The target was a bacterial transcriptional activator domain-containing protein from Candidatus Sungbacteria, possibly a single domain of it. Its site was mostly helical, with methionines, leucines and aromatic residues bordered by largely basic side chains.

Target sequence: MTLWHRTLSGERWATFSASKQVLMIGTELMRGQRWQELGDDEEARRSSERALELIDLTVADNRWRGKRVSLLRLRESLAEAYLNPREKPFRVLYERSLELASTGHDLDPG

Starting 64-residue minibinder: MSEYLKIFKSMSKKEKDKLIDFLFDEDYKAFDKIVNGEDADKEDLSIYEFLASLLHLFFKEENK

Predicted starting complex, target first:
């Protein structure tokens, strides 16, 4: 269930390339990092919720079959940061999402 | 993108912060349009991708 995206379905999400899916996830993690650095925990939580929603849509996208472990690991780490934002810096999560960028590129048809 | 980074590096700290925050705002608007907008098209996606790519480039540079 998408909490922040009333019109965004798994079908619509699948129209984005895997590279763009990773880019969108990474950007929300980067936004969360910026909010965390500025001391606005509420906005960092909102960015986390958006990122979690996008990751869930990505896990459900069949193009990622065989690569879901990496996505689920990122999701778990992000959920921990969501619950304990001061103990889990978003920078680490953002950097892990960048590792998925090469996977997204490899999954794209071109 | 290296040309954009060269320009960014030449800016003052205050100018860099302002640009990064502006890009975050514009990126969020573009994100919202492609995620929630029922009339989003390939141009909207290209705008989002460009803004997000610039943000990633500049943000990484400033977090060194």
């Amino acid at each position: 269930m998408t909490l922040w995206h009333r019109t965004l379905s798994g079908e619509r999400w699948a129209t984005f390339s895997a590279s763009k899916q990773v880019l969108m996830i990474g950007t929300e993690l980067m936004r969360g990092q910026r909010w965390q650095e500025l001391g606005d925990d509420e906005e960092a939580r909102r960015s986390s919720e958006r990122a979690l929603e996008l990751i869930d849509l990505t896990v459900a996208d069949n193009r990622w079959r065989g690569k879901r472990v990496s996505l689920l690991r990122l999701r778990e780490s992000l959920a921990e940061a969501y619950l304990n934002p001061r103990e889990k810096p978003f920078r680490v999560l953002y950097e892990r999402s960048l590792e998925l960028a090469s996977t997204g590129h490899d999954l794209d048809p071109g | 993108m290296s040309e954009y980074l060269k320009i960014f590096k030449s800016m003052s700290k205050k100018e860099k912060d302002k640009l990064i925050d502006f890009l975050f705002d514009e990126d969020y608007k573009a994100f919202d349009k492609i995620v929630n907008g029922e009339d989003a098209d390939k141009e909207d996606l290209s705008i989002y991708e460009f803004l997000a790519s610039l943000l990633h480039l500049f943000f990484k540079e400033e977090n060194k």

All structures and effects on binding were computed, and none was measured.

In the starting model, binder helices 2 and 3 formed the interface. Binder Phe24, Leu55, His56 and Phe59 surrounded target Met30, while binder Asp21, Asp27 and Glu49 made salt bridges to target Arg34, Arg31 and Lys20, respectively. Each trial altered the template, meaning the best design up to that point.

In trial 1, the binder with Ser10Thr, Asp27Glu and Phe59Trp was predicted to underperform the template. Position 10, in helix 1, made no lasting contact with either side chain. Glu27 kept the bridge to target Arg31 and reached Thr27, but remained near the target's like-charged Glu28. Trp59 lay against target Met30, Gln33 and Arg34, as phenylalanine had. These contacts did not explain the decline.

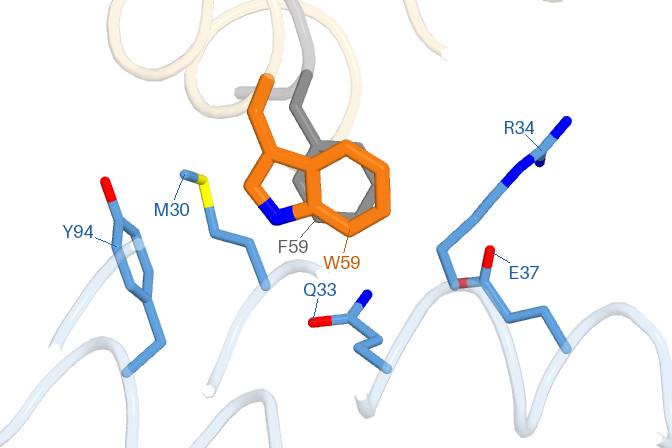
Phe59Trp is shown near target Met30, Gln33 and Arg34, with the old side chain gray, the new one orange and target residues blue. Dashes in these pictures mark polar contacts in a single prediction; a bond that most other predictions lack is treated as absent in the text.

Against the template, Asp27Glu, Val35Phe and Leu55Phe in trial 2 were predicted to leave a far poorer binder. No reliable complex emerged. Val35 had rested on target His5 and Leu8, and Leu55 on target Met30, so the larger rings may have crowded these spots.

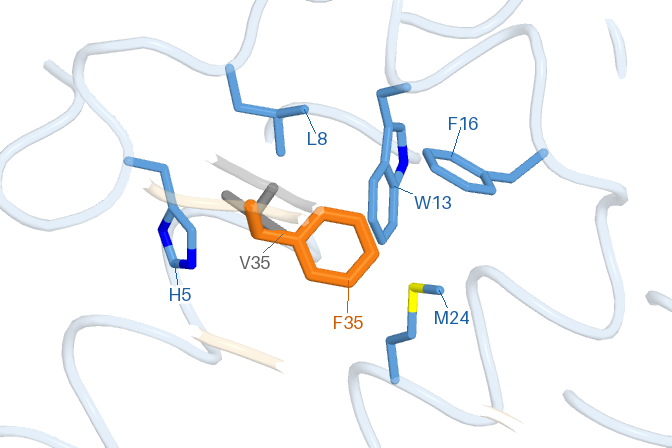
Val35Phe is shown near target His5, Leu8 and Phe16.

In predicted binding, Tyr28Phe, Glu38Asp and Glu49Gln made the trial 3 binder inferior to the template. Phe28 preserved the packing against target Arg31 and Arg50, and loop residue 38 remained without a stable partner. Gln49 replaced the salt bridge to target Lys20 with a hydrogen bond, a plausible cost, although binder Leu55 also lost touch with target Met30.

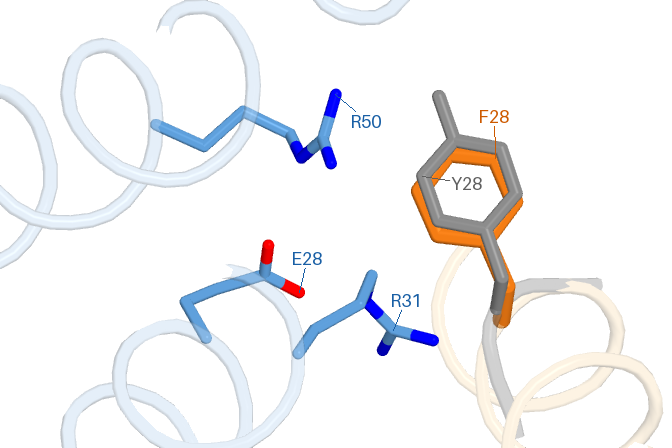
Tyr28Phe is shown near target Glu28, Arg31 and Arg50.

The trial 4 binder, with Phe24Met, Leu45Arg and Ala52Val, was predicted to fall short of the template. Met24 retained the contacts with target Met30, Arg31 and Arg34. Arg45 stayed on target Phe16 but left Lys20, perhaps repelled by its charge, and hydrogen-bonded to target Thr15. Val52 only grazed target Leu23, where alanine had packed, so the extra bulk brought no closer fit.

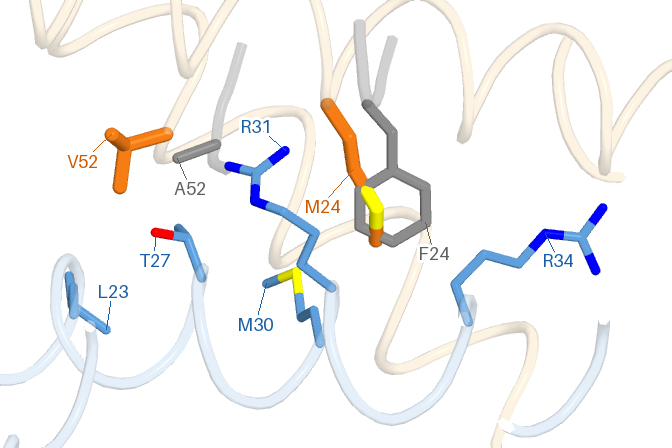
Phe24Met and Ala52Val are shown near target Leu23, Met30 and Arg31.

Relative to the template, Asp27Glu, Val35Lys and Glu49Pro in trial 5 were predicted to give a much poorer binder. Glu27 still paired with target Arg31, and Lys35 gave up target His5 while gaining a salt bridge to Glu53. Pro49 touched target Lys20 but could not pair with its charge, and may have distorted helix 3. Binder Phe31 and Ile34 also came away from target Met24.

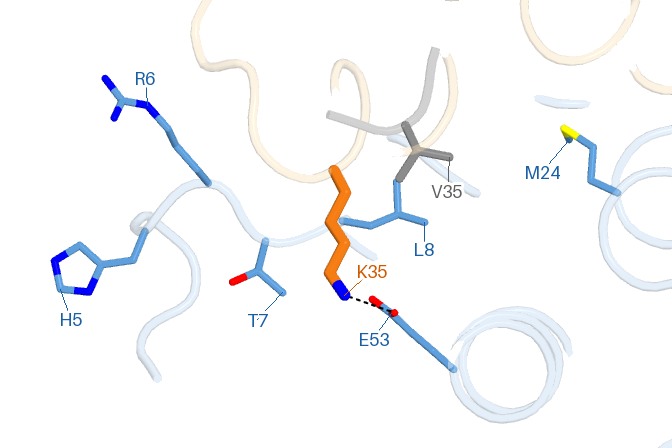
Val35Lys is shown near target Thr7, Leu8 and Glu53.

For binding the target, Glu49Arg, Leu55Ser and Asn63Gln in trial 6 were expected to make the binder far inferior to the template. It could not be placed with confidence. Arg49 put a positive charge where glutamate had paired with target Lys20, and Ser55 removed a hydrophobic partner of target Met30; either could have hurt. Asn63 had only brushed target Gln33 and Glu37.

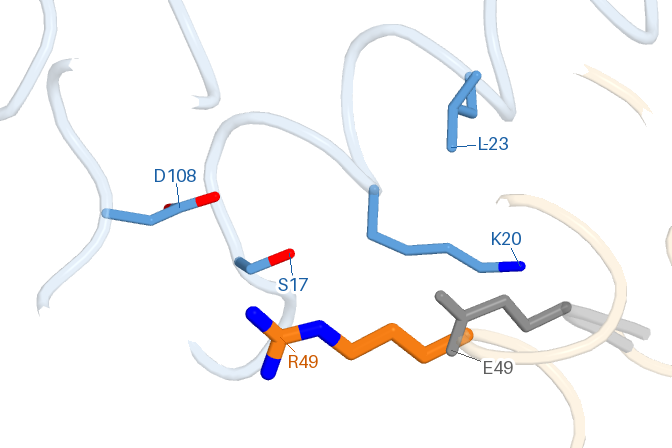
Glu49Arg is shown near target Ser17, Lys20 and Leu23.

In trial 7, the binder with Asp21Leu, Glu49Leu and Leu55Ile was predicted to underperform the template by a wide margin. Its position on the target was uncertain. Leucines could not sustain the salt bridges to target Arg34 and Lys20, a likely cause, though the effect of branching beside target Met30 could not be separated.

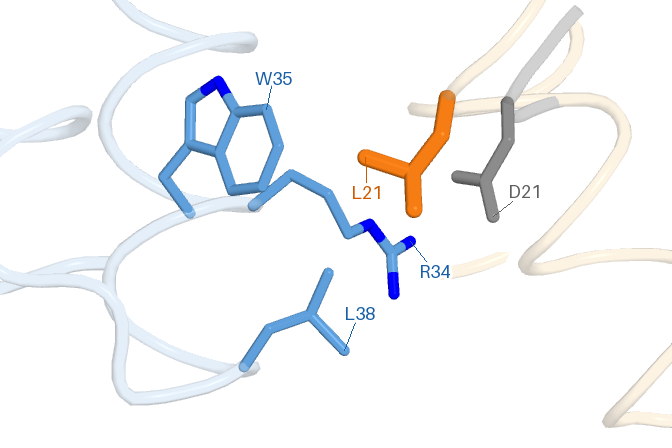
Asp21Leu is shown near target Arg34, Trp35 and Leu38.

Against the template, Phe24Leu, Asp27Tyr and Asn63His in trial 8 were predicted to yield a far weaker binder. No dependable pose was found. Tyr27 replaced the acidic partner of target Arg31 with a bulky neutral ring, which may have mattered more than the smaller side chain on target Met30 or the change at peripheral position 63.

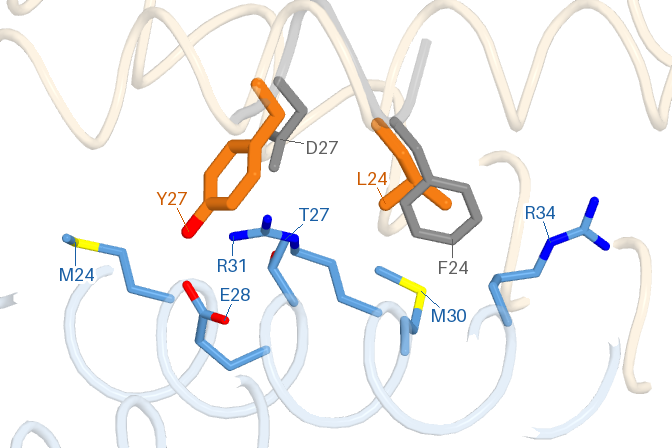
Phe24Leu and Asp27Tyr are shown near target Met30, Arg31 and Arg34.

In computed binding, Val35Glu, Leu55Met and His56Thr left the trial 9 binder well below the template. The modelled complex was unreliable. His56 had fitted against target Gly26, Met30 and Tyr94 and hydrogen-bonded to Thr27 and Tyr94, a span probably beyond threonine. Glu35 also brought charge toward target Leu8, and Met55 altered the cover over target Met30.

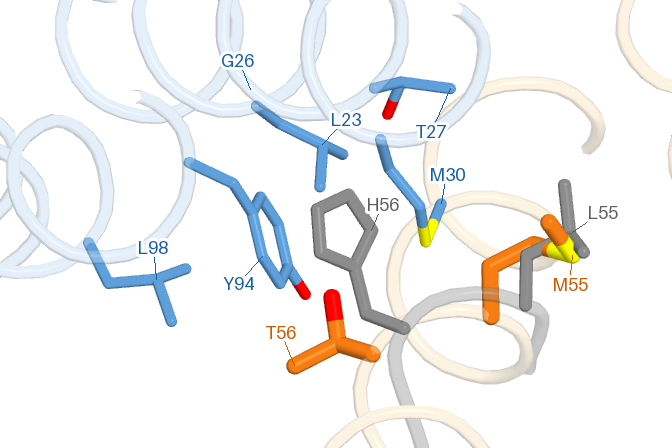
His56Thr and Leu55Met are laid onto the template's pose near target Thr27, Met30 and Tyr94.

In trial 10, the binder with Phe24Leu, Tyr28Arg and Lys60Gln was predicted to outbind the template. Leu24 held target Met30 and Arg31 but released Arg34. Arg28 lay along target Arg31, despite the like charges of that residue and Arg50. Gln60 kept the packing against target Tyr94 and Leu98 while shedding a positive charge, which may have suited this basic site. Elsewhere, binder Phe31 reached target Trp13, and binder Ile34 moved from target Met24 to Phe16. No single swap could be credited, and all three were carried into the new template.

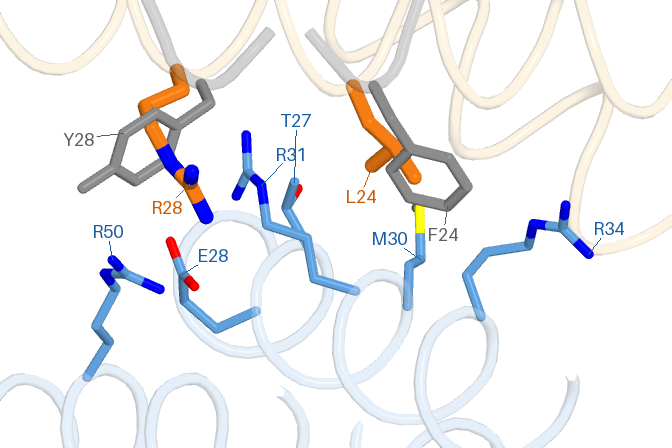
Phe24Leu and Tyr28Arg are shown near target Met30, Arg31 and Arg50.

Against this template, Arg28Tyr, Leu55Val and Gln60Ala in trial 11 were predicted to leave a much poorer binder. Tyr28 again packed against target Arg31 and Arg50, and Val55 still met target Met30. Ala60, however, lost target Leu98 and scarcely reached Tyr94, from which binder His56 also detached. Loosening around that tyrosine probably contributed.

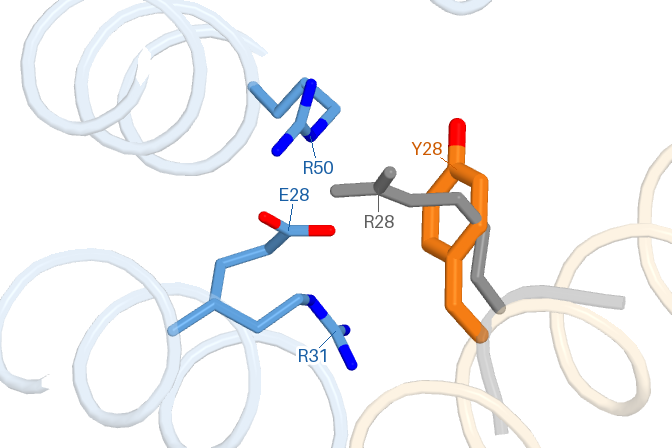
Arg28Tyr is shown near target Glu28, Arg31 and Arg50.

In modelled binding, Arg28Ala, Tyr48Phe and Glu49Ile made the trial 12 binder far inferior to the template. Ala28 hardly reached target Arg31, while Phe48 stayed on target Met24. Ile49 touched target Lys20 without the salt bridge, and binder His56 lost its hydrogen bond to target Thr27. Nonpolar contact apparently could not replace these polar interactions.

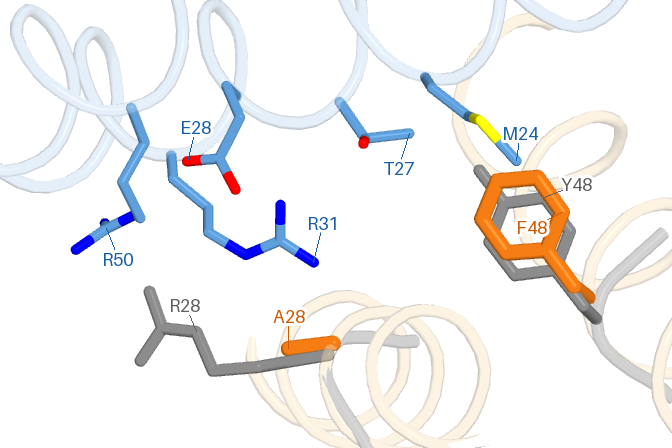
Arg28Ala and Tyr48Phe are shown near target Met24, Thr27 and Arg31.

The trial 13 binder, with Asp27Gln, Val35Leu and Gln60Ile, was predicted to fall far behind the template. Gln27 exchanged the salt bridge to target Arg31 for hydrogen bonds to that residue and Thr27. Leu35 slipped off target Leu8 and Phe16, and Ile60 kept target Leu98 but lost Tyr94. Binder Phe31 also left target His5, Trp13 and Met24, suggesting a wider disturbance along helix 2.

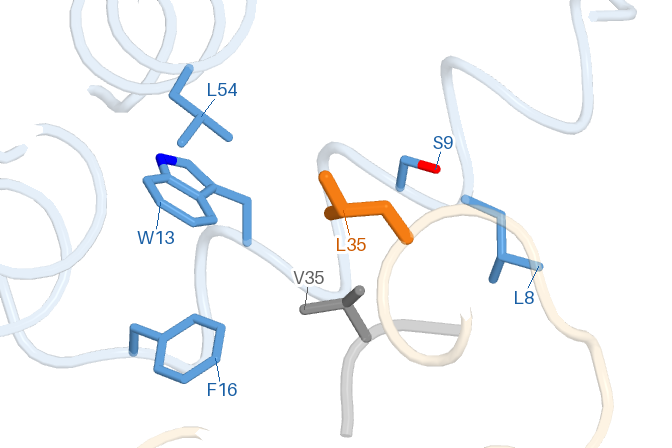
Val35Leu is shown near target Leu8, Phe16 and Leu54.

Compared with the template, Arg28Lys, Tyr48Lys and Phe59Glu in trial 14 were predicted to produce a far poorer binder. No trustworthy arrangement resulted. Lys28 conserved the charge beside target Arg31, but the other swaps put charges where rings had covered target Met24 and Met30, probably a poor match for those nonpolar surfaces.

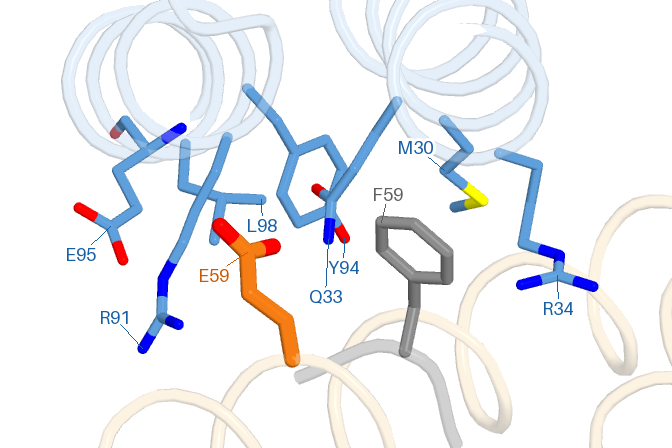
Phe59Glu is laid onto the template's pose near target Met30, Arg34 and Tyr94.

In expected binding, Ile34Val, Val35Ala and Phe59Trp put the trial 15 binder about on par with the template. Val34 kept the backbone hydrogen bond to target Arg12 and Ala35 still touched target Leu8, but both lost target Phe16. Trp59 covered target Met30, Gln33, Arg34 and Tyr94 as phenylalanine had. The swaps may have been individually neutral or may have offset one another.

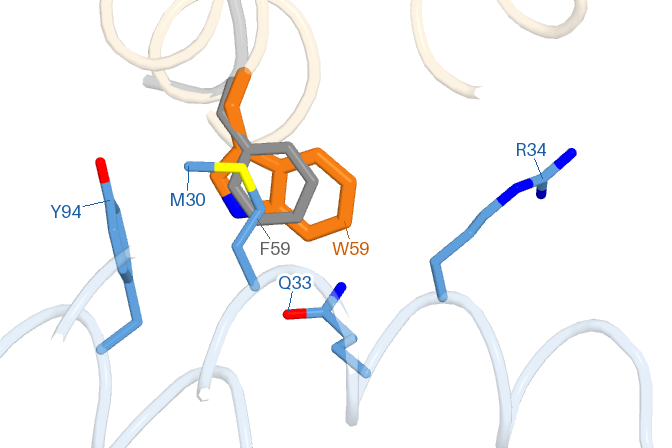
Phe59Trp is shown near target Met30, Gln33, Arg34 and Tyr94.

In trial 16, the binder with Gly37Ser, Leu45Gln and Phe59Trp was predicted to outbind the template. Loop residue Ser37 made a backbone hydrogen bond to target Arg12 that the template's glycine lacked. Gln45 hydrogen-bonded to target Lys20, whereas leucine had merely skimmed target Phe16. Trp59 kept the same neighbours, and binder Arg28 gained a salt bridge to target Glu28. Since Trp59 had also appeared in a poorer and an unchanged variant, the new polar contacts offered a likelier, though unproven, explanation. All three swaps were kept.

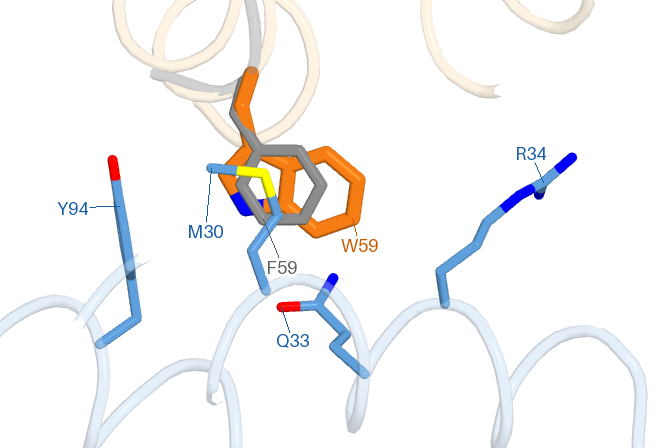
Phe59Trp is shown beside target Met30, Gln33, Arg34 and Tyr94.

This design was the best overall and was predicted to bind far better than the start. It carried Phe24Leu, Tyr28Arg, Gly37Ser, Leu45Gln, Phe59Trp and Lys60Gln.

Final sequence: MSEYLKIFKSMSKKEKDKLIDFLLDEDRKAFDKIVNSEDADKEDQSIYEFLASLLHLFWQEENK

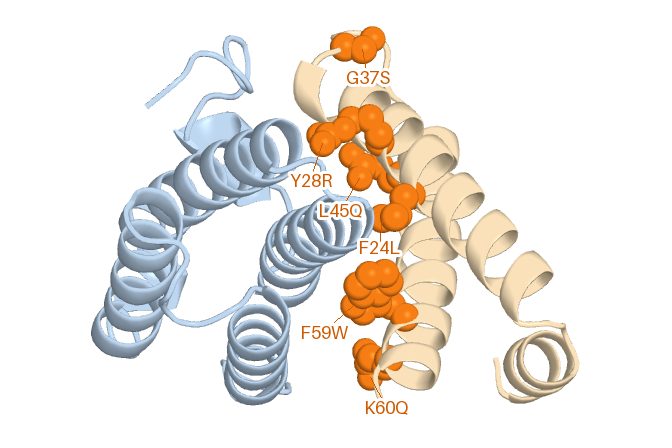
The whole final complex is shown with the target pale blue, the binder pale orange and side chains that differ from the start as orange spheres.

Although swaps were always tested in groups, the predictions favored a hydrophobic centre edged with polar partners for the target's basic residues. Target Met30 was best covered by binder Leu24, Leu55 and an aromatic ring at 59, and target Met24 by binder Phe31, Ile34 and Tyr48. Binder His56 and Gln60 supplied packing and hydrogen bonds around target Tyr94. Acids at binder positions 21, 27 and 49 matched target Arg34, Arg31 and Lys20, and the best design added arginine at 28, serine at 37 and glutamine at 45. The predictions disfavored variants that removed those acids, lengthened Asp27, replaced Leu55 or His56, put a charge at 48 or 59, or placed anything larger than valine at 35.